# Nanobody substitutions against toluene-4-monooxygenase system protein C

The target is toluene-4-monooxygenase system protein C from Alphaproteobacteria, possibly a single domain of the full protein.

Target sequence: MTVSAETWLPLGPLEDMEEGERREVTLPTGKIILLIRAEEKIHAVCADCPHQDTPLAEGSVEGTILTCPLHFWQWDIRTGEEVGLAELPLEIFELRHDNGEWFVRA

Starting nanobody: EVQLVESGGGVVQPGRSLRLSCAASGFSITDGYMHWVRQAPGKGLEWIGNINEGGTTKYNPSLKSLVTISRDDSTNTLYLQMNSLRAEDTAIYYCARTAPSSSSTRIEYYWGKGTLVTVSS

Predicted complex (target, then binder):
């Protein structure tokens, strides 16, 4: 059984993100995550489409539904669950907010 | 180009103090957040604290009484002062920068190579 580490990486403040705004972050592990402000919350998802590694920063977001621009796979960014054509879930990452400081568990 | 270089690590006895430095180049340390993070052997990363553009510091509550973050803007250098060191403070210590890009499409996230601190009798 794999035990996940309780590792929280600092992101700094994110309160200036506007609705629909997206920001990529390359973590020290080499993982690239996509931060998305949607419906007054910030979400963290894998930056690459699980289908063919298309950058999801180039996709569209309506409500909480993210659409990959290449083959139009979609996910609910709150859960990573497939919508419509997608055949694989999207990896999501837990965020914490503490007193203006944001952290991601990845 | 951006570089962060930590120094000041080494072997130190329990109870002693140590100051680590992080020399930054390619950007001004006043243009974003500067963080200290550490990784003990076999453990995950632990955030120590940061200093913002205006010089305000924040700390991990579990470490707040043991550490002080400061900077020298004229030398573009970040510091971590650690007091009353314990064996559990043995770790690789990293400085890191987070800042929004000018276009706001990325968070610029840079890490140093780390400096090892070993607290041992």
């Amino acid at each position: 059984m794999t035990v996940s580490a309780e590792t929280w990486l600092p992101l700094g403040p994110l309160e200036d993100m506007e609705e629909g705004e997206r920001r990529e972050v390359t973590l020290p592990t080499g993982k690239i995550i996509l931060l998305i402000r949607a419906e007054e919350k910030i979400h963290a998802v894998c930056a690459d489409c699980p289908h063919q590694d298309t950058p999801l920063a180039e996709g569209s977001v309506e409500g909480t539904i993210l659409t990959c621009p290449l083959h139009f796979w979609q996910w609910d960014i709150r859960t990573g669950e497939e919508v419509g054509l997608a055949e694989l879930p999207l990896e999501i990452f837990e965020l914490r907010h503490d007193n203006g400081e944001w952290f991601v568990r990845a | 180009e951006v570089q962060l270089v930590e120094s000041g690590g080494g072997v130190v006895q329990p109870g002693r103090s140590l100051r680590l430095s992080c020399a930054a180049s390619g950007f001004s340390i006043t243009d974003g957040y500067m963080h200290w993070v550490r990784q003990a052997p076999g453990k995950g990363l632990e955030w120590i604290g940061n200093i913002n553009e205006g010089g305000t510091t924040k700390y991990n509550p579990s470490l707040k009484s043991l550490v002080t973050i400061s900077r020298d803007d004229s030398t573009n250098t970040l510091y971590l002062q650690m007091n009353s060191l314990r064996a559990e403070d043995t770790a690789i210590y990293y400085c890191a920068r987070t800042a929004p890009s000018s276009s706001s499409t990325r968070i610029e996230y840079y890490w140093g190579k780390g400096t090892l601190v070993t607290v041992s009798s």

The site centers on two target strands, Trp8 to Gly12 and Glu21 to Thr26, with their neighboring loops and a patch around Glu101. Numbering is sequential along each chain and follows no antibody scheme. All structures and binding outcomes here are computed predictions, with no experimental measurement behind them. Each round is compared with the parent sequence, meaning the best design so far.

## Round 1: H35Q/T105Y/Y109F

Flagging H35Q/T105Y/Y109F: predicted to bind far more loosely than the parent sequence. In the parent, binder His35 rests on target Pro10, and binder Thr105 pairs backbone to backbone with target Glu24. Tyr109, in the binder's CDR3, hydrogen-bonds to the backbone of target Pro10 and packs against that residue and Val25. The variant cannot be placed reliably, and no single substitution can be blamed.

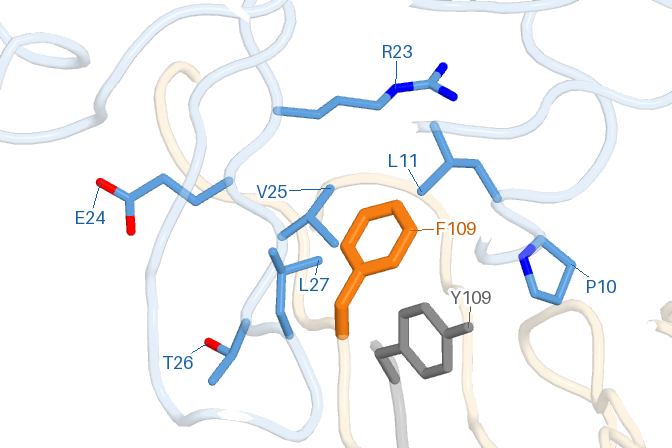
Y109F near target Pro10 and Val25, with the old side chain gray, the new one orange and target residues blue. In every panel, a dashed line is a polar contact in that particular model; the text goes by what most predictions agree on, which may be fewer bonds.

## Round 2: P100H/Y109F

Introducing P100H/Y109F into the binder sharply decreases its predicted affinity. CDR3 Pro100 has no consistent target contact, although replacing a proline can change a loop's shape. Phenylalanine at 109 lacks the hydroxyl that can reach the target backbone. The modelled complex is too uncertain to separate these effects.

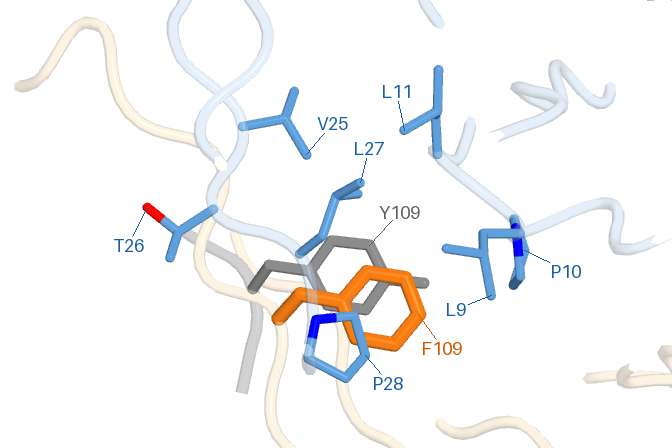
Y109F among target Leu9, Pro10, Val25 and Pro28.

## Round 3: Y109L

Predicted binding verdict, Y109L in the binder: greatly worsened. No dependable binding geometry emerges. Leucine is nonpolar but has neither tyrosine's ring nor its hydroxyl, suggesting that hydrophobicity alone is insufficient beside target Pro10 and Val25.

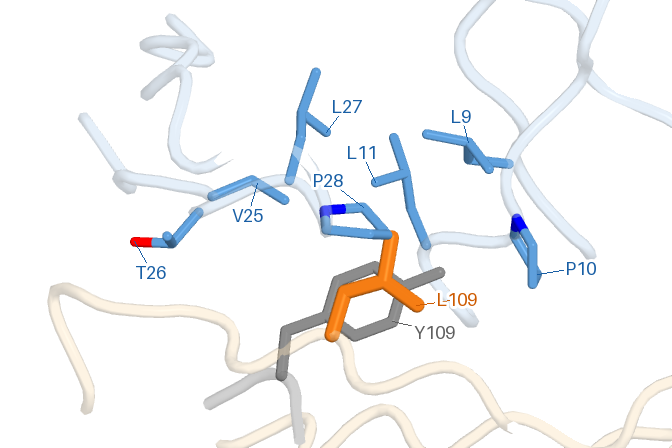
Y109L beside target Pro10, Leu11 and Val25.

## Round 4: K58D

Here's the takeaway for K58D: predicted binding deteriorates severely. Lys58, in CDR2, forms a salt bridge with target Glu101, packs against it and hydrogen-bonds to the backbone of target Asn99. The variant's placement is uncertain, but a short, negative aspartate would plausibly lose both polar interactions and repel Glu101.

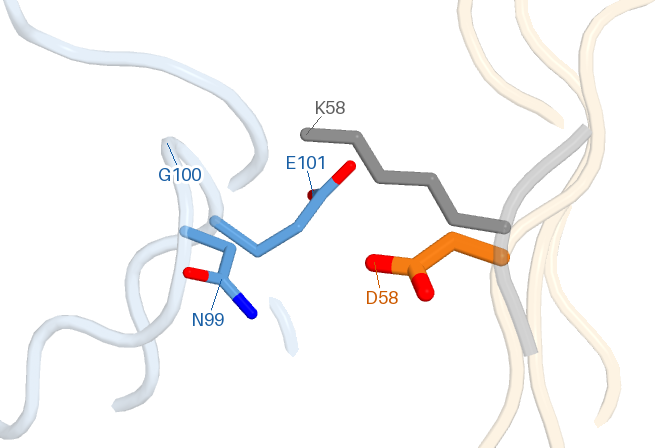
K58D beside target Asn99, Gly100 and Glu101.

## Round 5: R106I/Y109R

Flagging R106I/Y109R: much looser binding is expected. Binder Arg106 only grazes target Arg23 and Glu24, whereas Tyr109 lies against nonpolar target side chains. Putting a charge there could be costly, though the paired change and an unresolved complex leave that unproven.

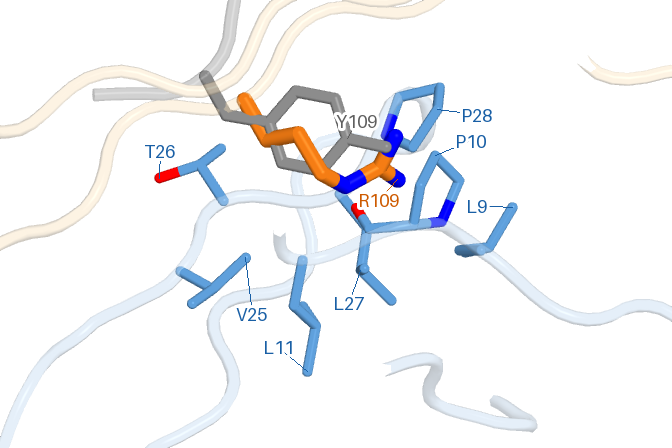
Y109R near target Pro10, Val25 and Leu27.

## Round 6: Y33L

Introducing Y33L leaves the binder's predicted affinity about unchanged. Tyr33, in CDR1, sits against target Pro13, and leucine keeps that contact. This packing apparently needs neither an aromatic ring nor a hydroxyl. With no clear gain, the parent sequence retains Tyr33.

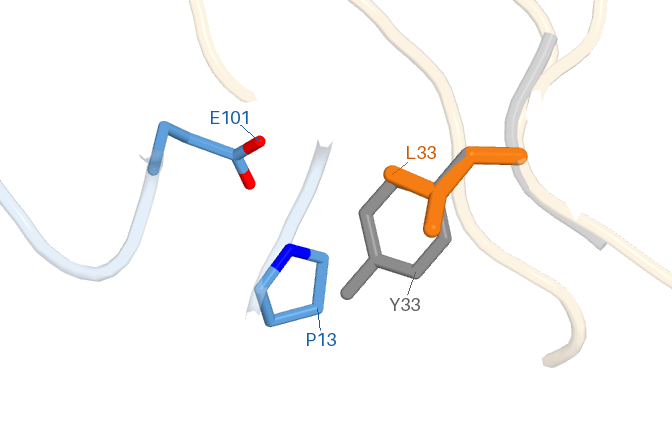
Y33L with target Pro13 and Glu101.

## Round 7: S104T

Computed binding verdict for S104T: worsened. CDR3 Ser104 makes only glancing contact with target Glu21, Arg22 and Arg23, and the variant has no trustworthy placement. The contacts do not explain the loss, although threonine's branching might disturb the loop.

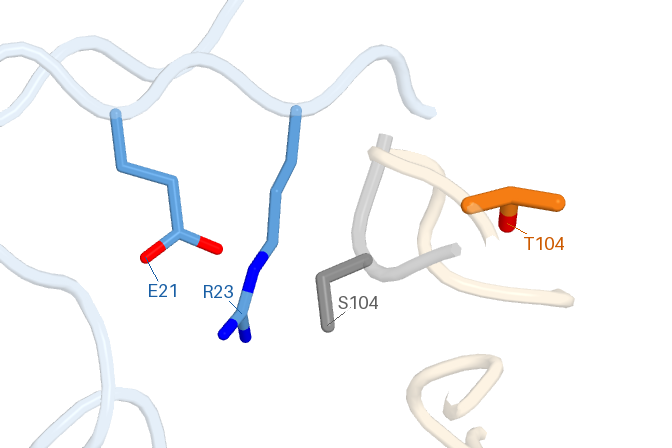
S104T laid onto the parent's pose, near target Glu21 and Arg23.

## Round 8: K58Y/R106N/Y109F

The takeaway for K58Y/R106N/Y109F: modelled binding deteriorates greatly. The binder gives up both the charge that pairs with target Glu101 and the hydroxyl facing target Pro10, while position 106 has little contact to lose. Either polar loss could matter, but the new contacts cannot be read with confidence.

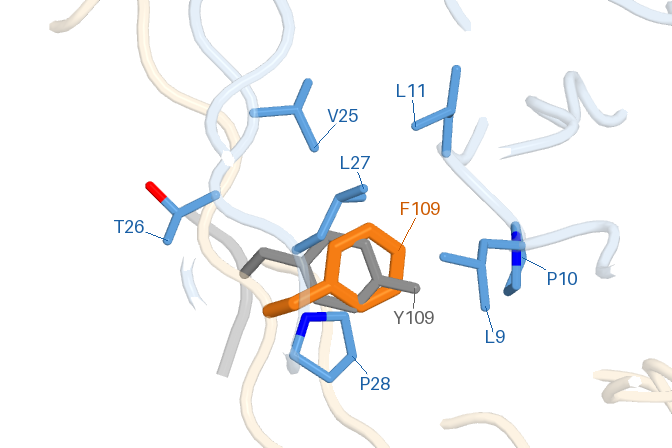
Y109F with target Pro10, Val25 and Pro28.

## Round 9: S104D/Y109R

Flagging S104D/Y109R: computed to be far looser than the parent sequence. Judging from the parent, since the variant's own geometry is unreliable, binder Asp104 would bring negative charge near target Glu21, and Arg109 would bring positive charge to a nonpolar patch. Both are plausible penalties.

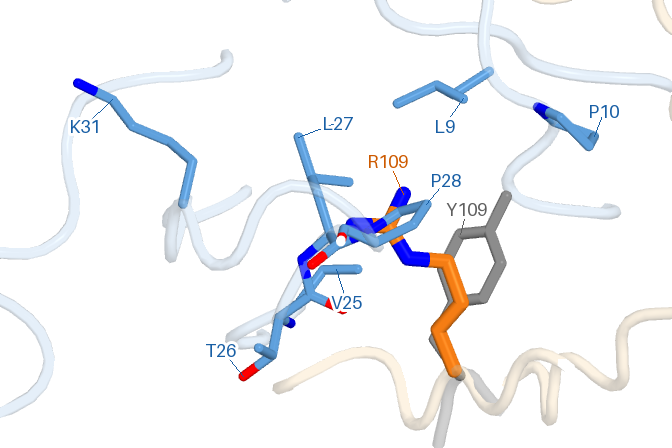
Y109R laid onto the parent's pose, near target Pro10, Val25 and Lys31.

## Round 10: T98Q/T105D/Y109K

Introducing T98Q/T105D/Y109K greatly decreases predicted affinity. All three CDR3 positions touch the target in the parent: Thr98 at Leu11, Thr105 at the Glu24 backbone, and Tyr109 at Pro10 and Val25. The more polar replacements may suit this surface poorly, but no credible complex shows which matters most.

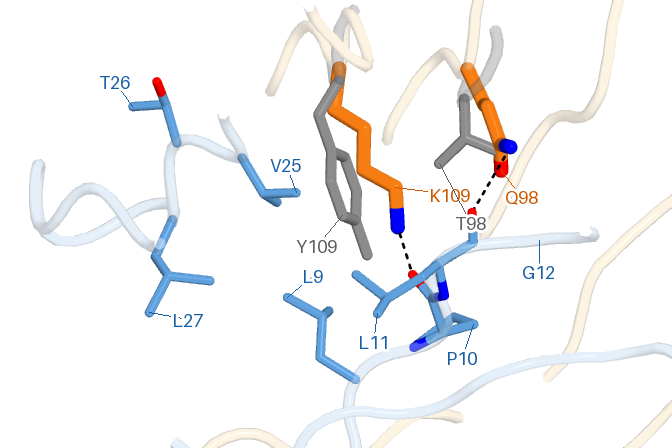
Y109K and T98Q around target Pro10, Leu11 and Val25.

## Round 11: Y109F

Predicted binding verdict, Y109F alone: greatly worsened. Removing just the hydroxyl leaves the binder without a well-defined placement, which suggests that an aromatic ring here depends on the hydrogen bond to target Pro10. This substitution could be enough to account for rounds 1, 2 and 8, though its partners there may also do harm.

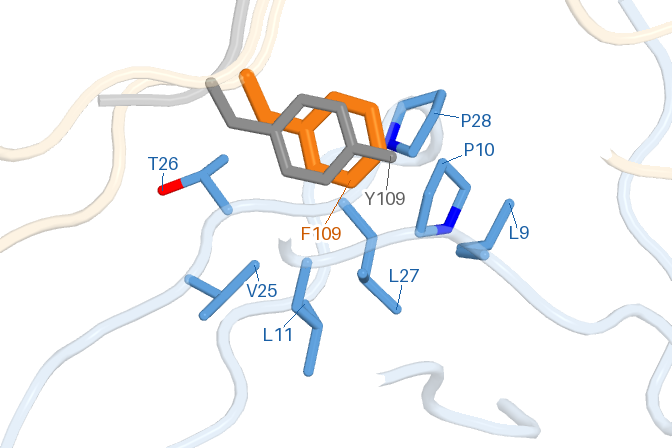
Y109F facing target Leu9, Pro10 and Val25.

## Round 12: S104Y

Here's the takeaway for S104Y: predicted binding improves. Tyrosine brushes target Glu21, Arg22 and Arg23 as serine does, and also just reaches Asp16. Elsewhere, binder Tyr109 gains packing against target Pro28. The loop may settle more favorably, though such light contacts explain little. S104Y is carried into the parent sequence.

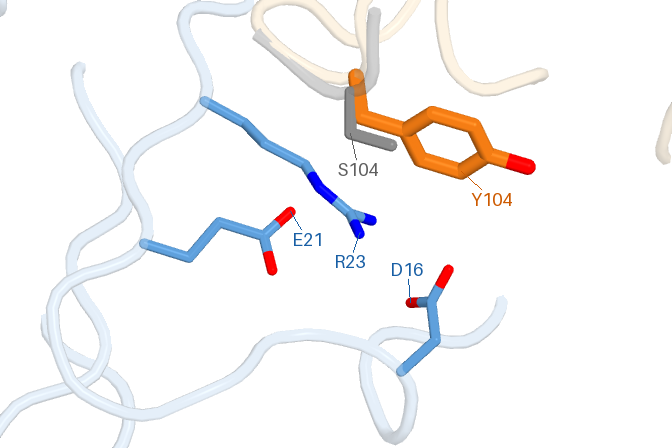
S104Y near target Asp16, Glu21 and Arg23.

## Round 13: T98I/Y104F/Y109F

Flagging T98I/Y104F/Y109F: expected to bind much more loosely than the new parent. Each substitution removes a binder hydroxyl, at 98 beside target Leu11, at 104 near target Glu21 and at 109 beside target Pro10. The resulting contacts are uncertain. The loss agrees with round 11, but the other two changes may contribute.

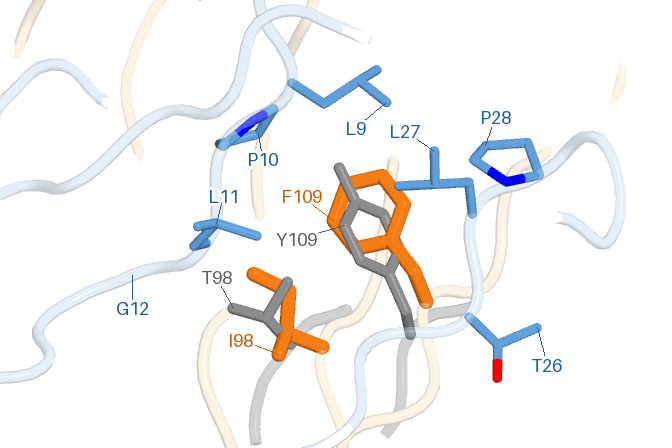
Y109F and T98I near target Pro10, Leu11 and Pro28.

## Round 14: K58T/Y104R

Introducing K58T/Y104R increases the binder's predicted affinity. Arg104 replaces tyrosine's faint contacts with salt bridges to target Asp16 and Glu21 and a hydrogen bond to the Asp16 backbone. Its own backbone bonds to target Arg23, although the two positive side chains lie close together.

Binder Thr58 still touches target Glu101 but loses the salt bridge and the bond to target Asn99. The gains at 104 probably outweigh those losses, though neither substitution is tested alone. Both are carried forward.

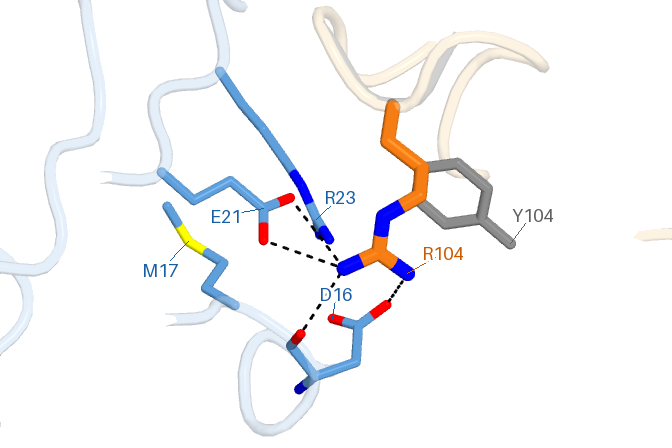
Y104R among target Asp16, Met17, Glu21 and Arg23.

## Round 15: T58K/P100L/Y109M

Modelled binding verdict for T58K/P100L/Y109M: improved. Binder Lys58 recovers its salt bridge to target Glu101 and its bond to the Asn99 backbone. Leu100 adds packing against target Arg23, where proline has no steady contact. Met109 keeps tyrosine's contacts with target Val25 and Pro28, but loses the Pro10 hydrogen bond and the parent's contact with target Leu27. Binder Val37 also leaves Pro10.

That hydrogen bond is therefore dispensable in this combination, perhaps because flexible methionine fits where a ring or branched chain does not. Gains at 58 and 100 could also mask a cost at 109. All three substitutions enter the parent sequence.

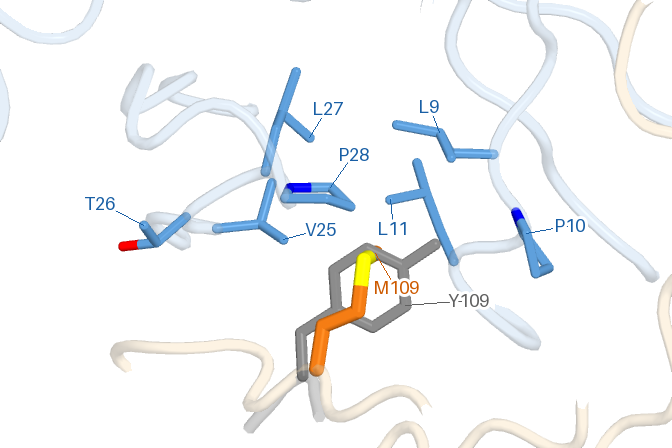
Y109M beside target Pro10, Val25 and Pro28.

## Round 16: M109E

The takeaway for M109E: computed binding deteriorates sharply. Glutamate is similar to methionine in length, but would set a charge against nonpolar target Val25 and Pro28. No reliable complex results, consistent with the cost of stripping water from an unpaired carboxylate.

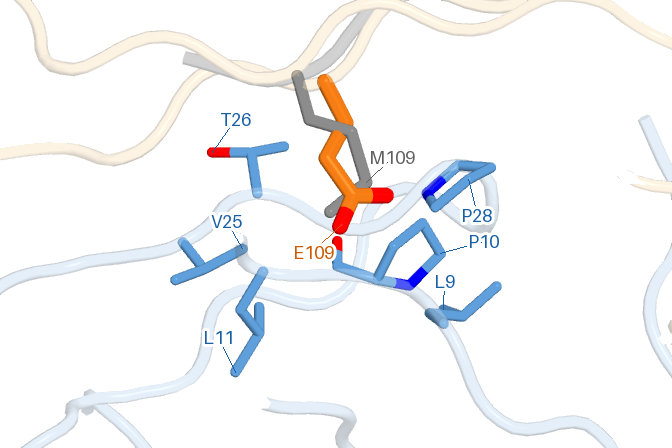
M109E near target Leu9, Val25 and Pro28.

## Round 17: M109F

Flagging M109F: predicted to be far looser than the parent sequence. Phenylalanine keeps contact with target Val25 and Pro28 and adds Leu9. In the binder's framework, however, Gln39 loses its hydrogen bond and packing with target Thr2, and Leu45 loses target Met1. The rigid ring may shift the whole binder, so that extra local packing comes at a cost elsewhere.

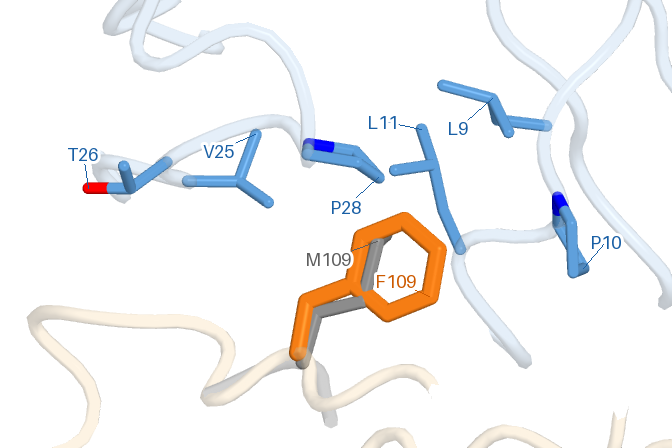
M109F with target Leu9, Val25 and Pro28.

## Round 18: R106L

Introducing R106L decreases predicted affinity. Both the binder's arginine and its replacement merely skim target Glu24, so direct contacts do not account for the result. Losing positive charge near an acidic residue is one possible reason. The parent sequence keeps Arg106.

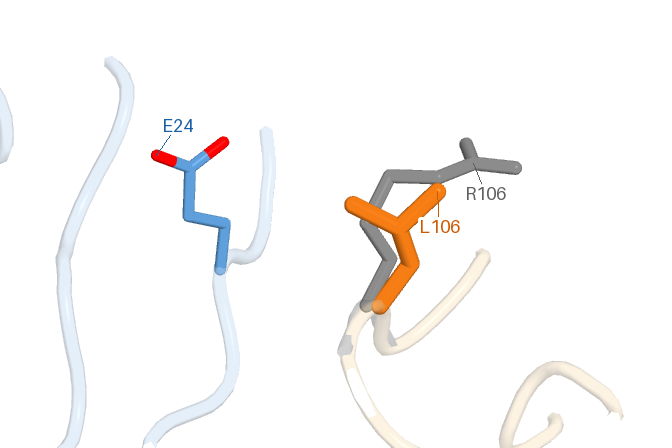
R106L next to target Glu24.

## The design with P100L/S104R/Y109M

The best design overall comes from round 15 and is predicted to bind far better than the start, with a confidently modelled interface. Position 58 is back to lysine, leaving P100L/S104R/Y109M as the net change.

Final sequence: EVQLVESGGGVVQPGRSLRLSCAASGFSITDGYMHWVRQAPGKGLEWIGNINEGGTTKYNPSLKSLVTISRDDSTNTLYLQMNSLRAEDTAIYYCARTALSSSRTRIEMYWGKGTLVTVSS

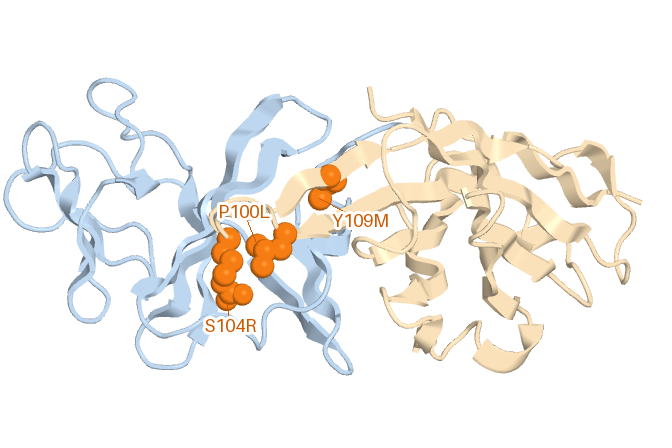
The whole final complex, with the target pale blue, the binder pale orange and the P100L/S104R/Y109M side chains as orange spheres.

## What this target wants from a binder

The predictions favor positive side chains at two acidic patches: binder Lys58 at target Glu101, and binder Arg104 at target Asp16 and Glu21. They also favor keeping binder Arg106 near target Glu24. Binder Thr105 and Ile107 pair with the Glu24 backbone, while binder Leu100 and Ile107 supply nonpolar packing against target Arg23.

Binder position 109, beside target Val25 and Pro28, is selective. The predictions accept tyrosine with its hydrogen bond to the target backbone, or methionine in the final combination. Around it, binder His35, Trp47 and Trp111 cover target Pro10, Thr98 meets target Leu11, and either tyrosine or leucine at 33 serves against target Pro13. Framework Gln39, Leu45 and Tyr94 hold the target's N-terminus.

The single substitutions argue against phenylalanine, leucine or glutamate at 109, aspartate at 58, threonine at 104 and leucine at 106. Arginine and lysine at 109 also look unfavorable, although they appear only alongside other changes.